# Antibody Fv designs against Csm2

The target was the CRISPR system Cms protein Csm2 from Cardiobacterium hominis.

Target sequence: MNVNLKDIQLQAPLQANIFSDIAARAAEDISQNKEQNKASQIRKYYDELLLWHNKIQQEQGDEARQKKYHDAAPFIQMLKAKVAYARGRKSGGKTLLDDNFVAIFNRLIDQISDPATLKNAKLFFEAMLGYRKAYETKNS

Starting Fv, numbered sequentially along each chain: VH: QVQLLESGAELARPGASVKLSCKASGYDFGVYETQWVRQRPGQGLEWIGAIFPLFGIIRYSQKFKGKATLTADTSSSTASMQLSSLASEDSAVYYCARRHFRNDYWGQGTSVTVSS VL: DIQMTQSPSSLSASLGGKVTITCKANQDVGKYAAWYQHKPGKGPRLLIYYSSKRASGISSRFSGSGSGRDYSFSISNLEPEDAATYYCLQYYYFPYTFGGGTKLEIK

The predicted pose of the binder on its target:
């Protein structure tokens, strides 16, 4: 795997290249097999992070956002189980998600502990999707 | 092919402002971070700042806060740097670059000369 | 800001030889050190990233190593076109910071 999972640190202060070089390496790692980690299969996990981020940001004030995060935290953590389930499912003889995506995604979820780190996880995933799309146009 | 084409040389008086441009081609400009670096005569490379259009992230070296203003126009794939309150120490060659973890592309450099 | 102390500031070496340049960071920057070649009238050229990985299309004559605070860069089998100024760069935290540079002359 090109990315070192330990370099994915979402707690401030952030590495300068967290959403650039590190996310780009992660994007390469999830793009190794065209039959796995299809955009339709991985974007829904981004959408779940975005949904929770938006719900928390609707609260006014840091205390209210923190309380909303605490209420949301079990459901954010549940995304790891959803990814593990998808890792075990097959289509055409291959699993829907590969080990690289599962490892990177679990690392992102493990780094979430508050509204700010949730935002950073969402941004990292967004950057990773952006680089993956850019890599696809590189071949055409 | 990836290319960064910088604007032409600038001659300015002290206290003036100039705007340098960097036109990108051959890649998805908005997804990549664009950086600015300068070299004063007889000196080494100095990092000025970076702009990341996808996230709206702009960062400056402390030395260049208030001196440089970075912008990006994704519709024209152009990064720009405005240098304000020019002084003789701002005379330098200014480079733009697209940095990616194993690939860099650099502009040819824009000479800025500040003379009274 | 993170300081990158580069040494030596200049070097003279013979064709076919080997040189080594060092950088020391004043705080931990992990493997996020890079090495650049810069010639007058041209933009800088990335040689090494992530402390030890060669950039795309870069000859195996160029190598790098290090982690934490101490970084090394070497050019083996020196060629005339290697005459240039070489810079280390840390890119772990903003602002990115270059070392002072090493001017390499080929005899």
């Amino acid at each position: 795997m090109n990315v070192n999972l330990k370099d994915i640190q979402l707690q401030a202060p952030l590495q300068a290249n967290i959403f650039s070089d590190i996310a780009a390496r992660a994007a390469e790692d999830i793009s190794q097999n065209k039959e796995q980690n299809k955009a339709s299969q991985i974007r829904k996990y981004y959408d779940e992070l975005l949904l929770w981020h938006n719900k928390i940001q609707q609260e006014q004030g840091d205390e209210a956002r923190q309380k909303k995060y605490h209420d949301a935290a079990p459901f954010i953590q549940m995304l790891k189980a959803k990814v593990a389930y998808a890792r075990g499912r097959k289509s055409g003889g291959k699993t829907l998600l590969d080990d690289n995506f599962v490892a990177i995604f679990n690392r992102l979820i493990d780094q979430i502990s508050d509204p700010a780190t949730l935002k950073n996880a969402k941004l990292f995933f967004e950057a990773m999707l952006g680089y993956r799309k850019a890599y696809e146009t590189k071949n055409s | 092919q990836v290319q960064l084409l910088e604007s032409g040389a600038e001659l300015a008086r002290p206290g003036a402002s100039v705007k340098l441009s960097c036109k990108a081609s051959g890649y998805d400009f908005g997804v990549y971070e664009t950086q600015w670096v300068r070299q004063r005569p007889g000196q080494g490379l100095e990092w000025i700042g970076a702009i990341f259009p996808l996230f709206g992230i702009i960062r400056y070296s402390q030395k260049f806060k208030g001196k440089a203003t970075l912008t990006a126009d994704t519709s024209s794939s152009t990064a720009s740097m405005q240098l304000s309150s020019l002084a003789s120490e701002d005379s330098a060659v200014y480079y733009c670059a697209r940095r990616h973890f194993r690939n860099d592309y650099w502009g040819q450099g824009t000479s800025v000369t500040v003379s009274s | 800001d993170i300081q990158m102390t580069q040494s030596p500031s200049s070097l003279s070496a013979s064709l076919g030889g080997k040189v080594t340049i060092t950088c020391k960071a004043n705080q931990d920057v992990g493997k996020y050190a890079a090495w650049y070649q810069h010639k007058p009238g041209k933009g800088p050229r990335l040689l090494i990233y992530y402390s030890s990985k060669r950039a795309s299309g870069i000859s195996s004559r160029f190598s790098g190593s290090g982690s934490g605070r101490d970084y090394s860069f070497s050019i083996s089998n020196l060629e005339p076109e290697d005459a240039a100024t070489y810079y280390c760069l840390q890119y772990y935290y903003f602002p990115y910071t270059f070392g002072g540079g090493t001017k390499l002359e080929i005899k």

Nothing was measured: all structures and effects on binding are computed predictions.

## The R25 and E28 patch and nearby light loops

The first design combined heavy F52M, heavy F101Y and light Y50D. Heavy F52 lay against target F19 and S20, heavy F101 spanned target D21, A24, R25 and E28, and light Y50 met target R25 and hydrogen-bonded to D7. Predicted binding was preserved, and the starting Fv remained the baseline. Heavy M52 kept the same partners, heavy Y101 added a hydrogen bond to target E28, and light D50 formed a salt bridge with target R25. Losses, including the D7 bond and some heavy F55 packing, may have offset these gains.

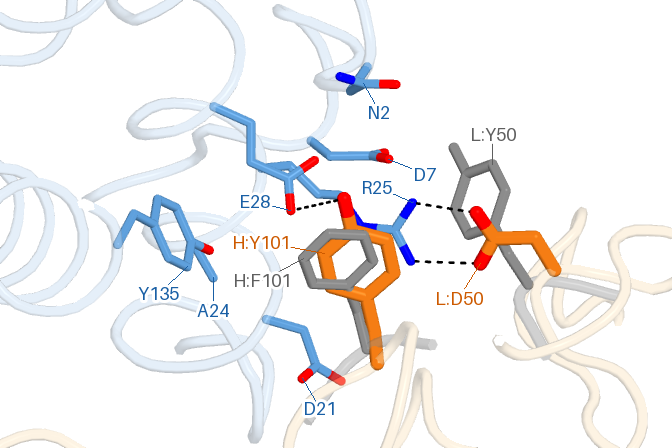
Heavy F101Y and light Y50D near target D7, D21, R25 and E28, with old side chains gray, new ones orange and target residues blue. Each close-up shows one of several predicted models, with close polar atoms joined by dashes; only those that persist from model to model count as bonds in the text.

Light Y91I replaced a tyrosine that made a backbone hydrogen bond to target N17. With this replacement, binding was likely to be comparable, so the baseline stood. The isoleucine only grazed the target, suggesting that the bond was dispensable.

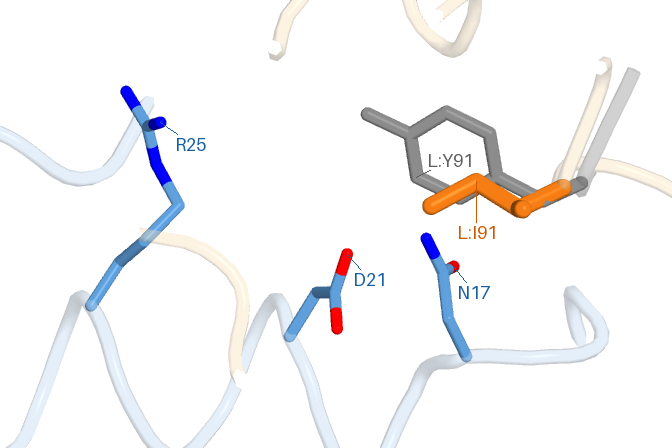
Light Y91I beside target N17, D21 and R25.

Heavy R102T removed a salt bridge to target E28, while light Y49W enlarged a framework residue that brushed target R25. Under this pair, the modelled interaction was strongly disfavoured, and neither was kept. The complex could not be placed reliably, leaving lost charge pairing and crowding by tryptophan as possible causes.

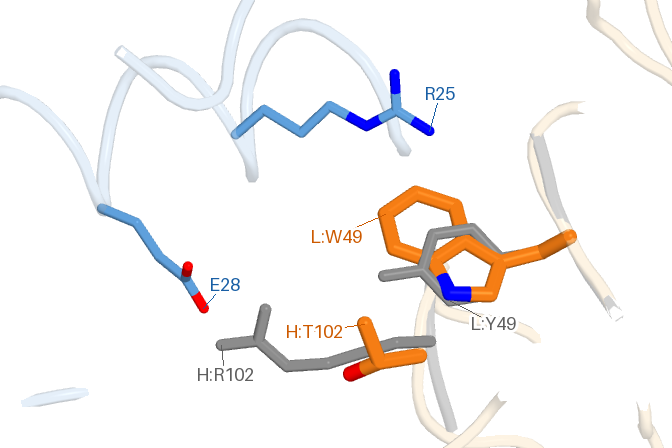
Heavy R102T and light Y49W, overlaid on the earlier design's pose, near target R25 and E28.

## CDR-H1 and its partners around Y131 and S20

Heavy V31L came with heavy F101Y and light Y32N. Heavy V31 rested on target Y131, heavy F101 covered the D21 to E28 patch, and light Y32 contacted target D7, Q15, N17 and I22. Here predicted binding got better, and the design became the baseline. Heavy L31 retained the backbone bond to target Y131 and also reached G130. Heavy Y101 again bonded to target E28, and light N32 traded broad packing for a hydrogen bond to target N17. Any of the three could have contributed.

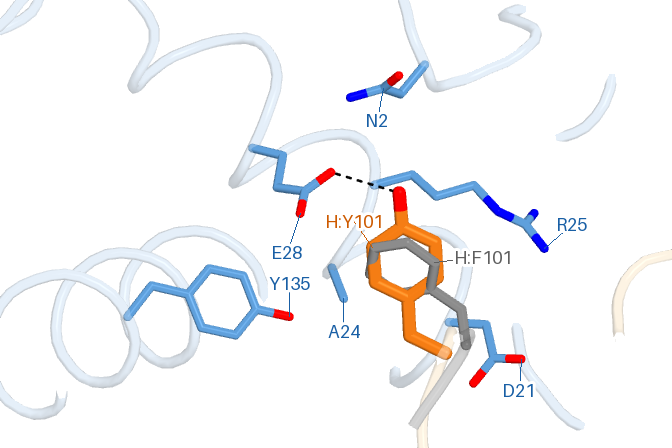
Heavy F101Y among target D21, A24, R25 and E28.

Heavy Y27R and L31H altered a tyrosine at the fringe of target K138 and the leucine against target G130 and Y131. This design was predicted to bind far less readily and was dropped. No dependable pose emerged, but arginine might have repelled the lysine, or polar histidine might have fitted the leucine's site poorly.

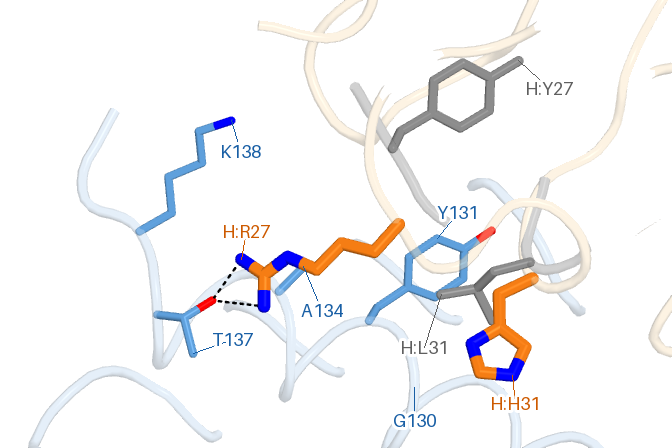
Heavy Y27R and L31H near target G130, Y131 and K138.

Heavy E33F replaced a glutamate that scarcely reached target A16. The mutant showed enhanced predicted binding and became the baseline. Its ring settled against target S20, and heavy F55 gained contact with target E126. Filling space with a nonpolar ring probably suited this spot better than holding an unpaired charge.

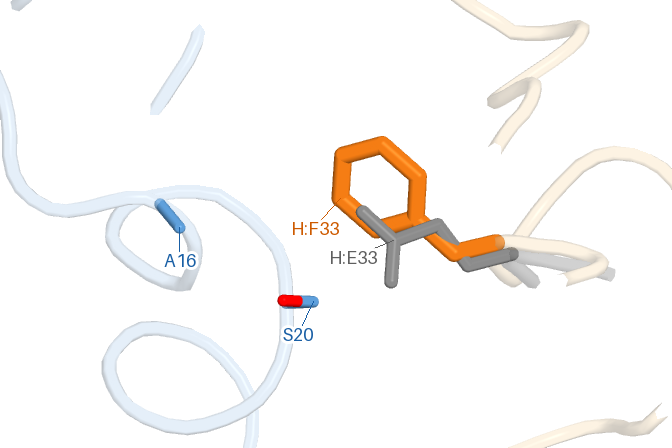
Heavy E33F beside target A16 and S20.

## CDR-H2 along F19 and the L123 helix

Heavy L54R was paired with heavy I58L. The leucine only skimmed target E126, and the isoleucine had no consistent contact. With both made, binding was expected to be better, and both entered the baseline. Heavy R54 formed a salt bridge with target E126, while heavy L58 still made no lasting contact. Charge pairing was the likelier explanation, although it was not tested separately.

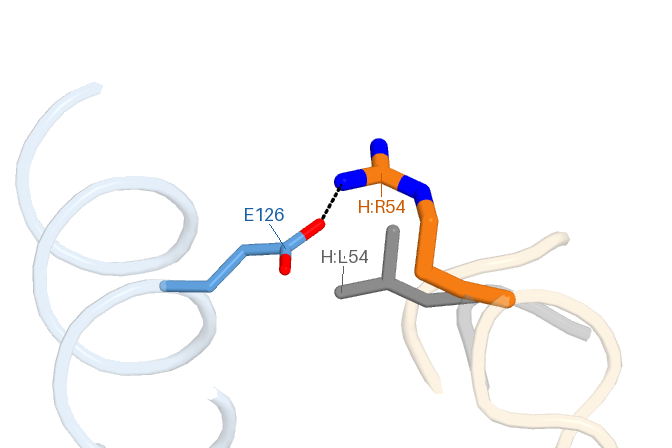
Heavy L54R beside target E126.

Heavy F52W accompanied light Y92K. By then heavy F52 only brushed target F19 and Y131, while light Y92 lay on target Q15 and bonded to A16, backbone to backbone. The predicted interaction was disfavoured, and the baseline stayed. Light K92 preserved its contacts, and heavy W52 engaged target F19 and S20. However, heavy F33 lost target S20 and heavy I57 lost target F19, so the larger ring may have displaced useful neighbours.

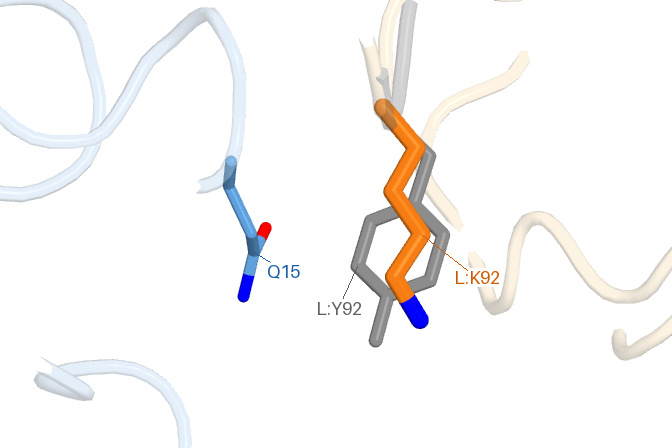
Light Y92K beside target Q15.

Heavy F55K replaced the ring nestled among target F19, L123, E126 and A127. Predicted binding got much worse, and the replacement was discarded. The model gave no trustworthy pose. This largely hydrophobic site probably needed the ring's packing more than a possible charge partner for E126.

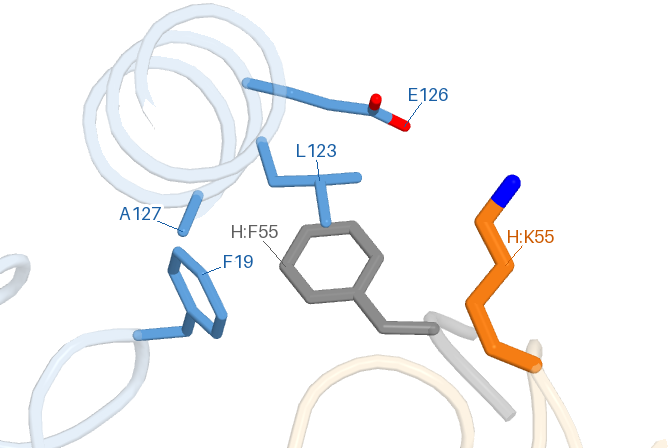
Heavy F55K, overlaid on the earlier design's pose, among target F19, L123, E126 and A127.

## The light chain along the L14 to N17 loop

Light Y92Q and Y93I replaced tyrosines that together covered target L14, Q15 and A16. The design was predicted to bind about as before and was not adopted. Light Q92 kept the Q15 contact and A16 backbone bond, light I93 made only glancing contact, and light N32 gained a bond to target Q15. Neither ring appeared essential, and the backbone bond had survived with tyrosine, lysine and glutamine.

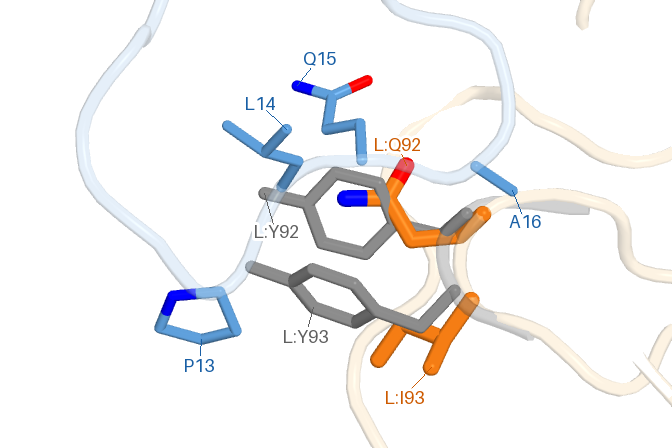
Light Y92Q and Y93I along target P13, L14, Q15 and A16.

Light N32S shortened the side chain hydrogen-bonded to target N17. Computed binding was preserved, and the baseline kept asparagine. Serine hardly reached target Q15 or N17, implying that this bond added little.

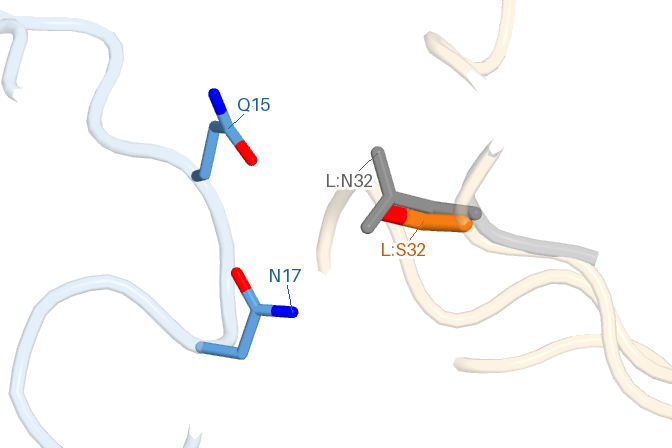
Light N32S near target Q15 and N17.

## Across the heavy-chain loops

Heavy L31V and Y101F restored two starting residues, replacing the leucine on target G130 and Y131 and the tyrosine bonded to target E28. With these reversions, binding was likely to be far poorer, so they were rejected. Both backbone hydrogen bonds survived, but position 31 lost its packing and position 101 lost the E28 bond and A24 contact. The side chains therefore seemed important as a pair, though their shares remained unresolved.

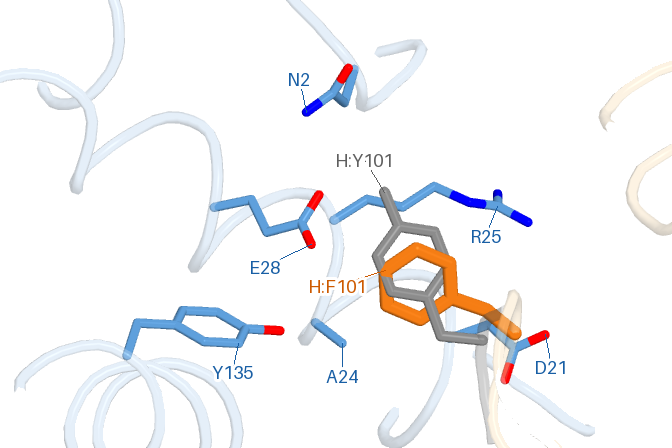
Heavy Y101F among target D21, A24, R25 and E28.

Heavy F52H and F55V came with light Y93L. Heavy F52 was marginal, heavy F55 occupied the site by target F19 and L123, and light Y93 lay along target L14 and Q15. The modelled interaction was heavily disfavoured, leaving the baseline unchanged. Heavy H52 and light L93 made only faint contacts. Heavy V55 no longer reached target E126 or A127, and the heavy R54 salt bridge disappeared. Valine may have been too small to support this region.

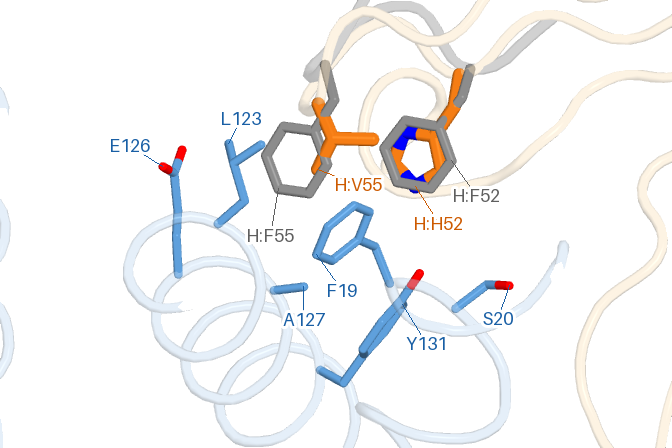
Heavy F55V and F52H near target F19, S20, L123, E126, A127 and Y131.

Heavy F55Y, heavy H100N and light Y91F changed the ring beside target L123, a histidine against target S20 and Y131, and a tyrosine with only slight contacts. This design was predicted to bind much less readily and was set aside. Without a reliable pose, the cause stayed uncertain. A buried hydroxyl at heavy 55 and lost packing at heavy 100 were both plausible.

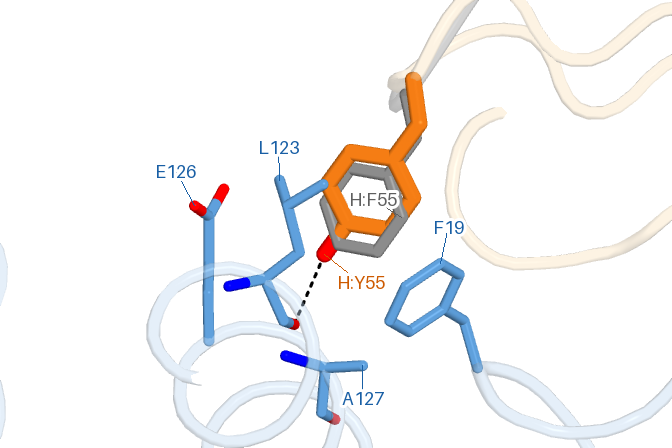
Heavy F55Y among target F19, L123, E126 and A127.

## What Csm2 wants from a binder

The best design carried heavy V31L, E33F, L54R, I58L and F101Y with light Y32N. Its predicted binding was far better than the start's, and its interface was modelled with confidence.

Final sequence: VH: QVQLLESGAELARPGASVKLSCKASGYDFGLYFTQWVRQRPGQGLEWIGAIFPRFGILRYSQKFKGKATLTADTSSSTASMQLSSLASEDSAVYYCARRHYRNDYWGQGTSVTVSS VL: DIQMTQSPSSLSASLGGKVTITCKANQDVGKNAAWYQHKPGKGPRLLIYYSSKRASGISSRFSGSGSGRDYSFSISNLEPEDAATYYCLQYYYFPYTFGGGTKLEIK

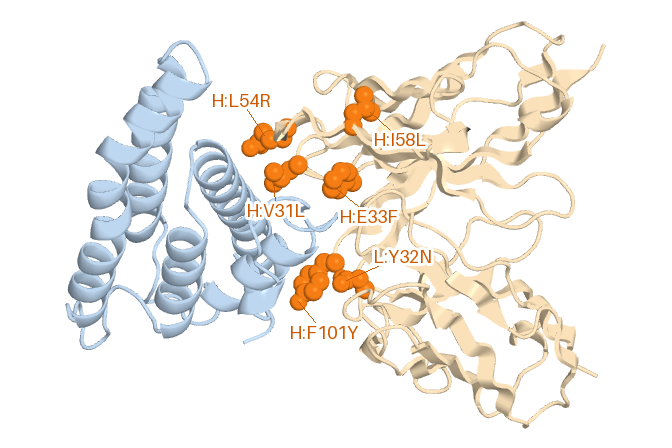
The whole final complex, with the target pale blue, the binder pale orange and side chains differing from the start as orange spheres.

The predictions favoured nonpolar packing by the heavy chain: phenylalanine at 55 against target F19, L123 and A127, phenylalanine at 33 against target S20, and leucine at 31 against target G130 and Y131. They also favoured polar partners for the target's glutamates, with heavy R54 at E126 and heavy Y101 and R102 at E28. Only positions 33 and 55 among these were changed alone. Light positions 32, 91, 92 and 93 appeared more forgiving.

The predictions argued most directly against lysine at heavy 55. From combined replacements, they also cautioned against valine or tyrosine there, tryptophan at heavy 52, losing heavy R102, and reverting heavy 31 and 101 together.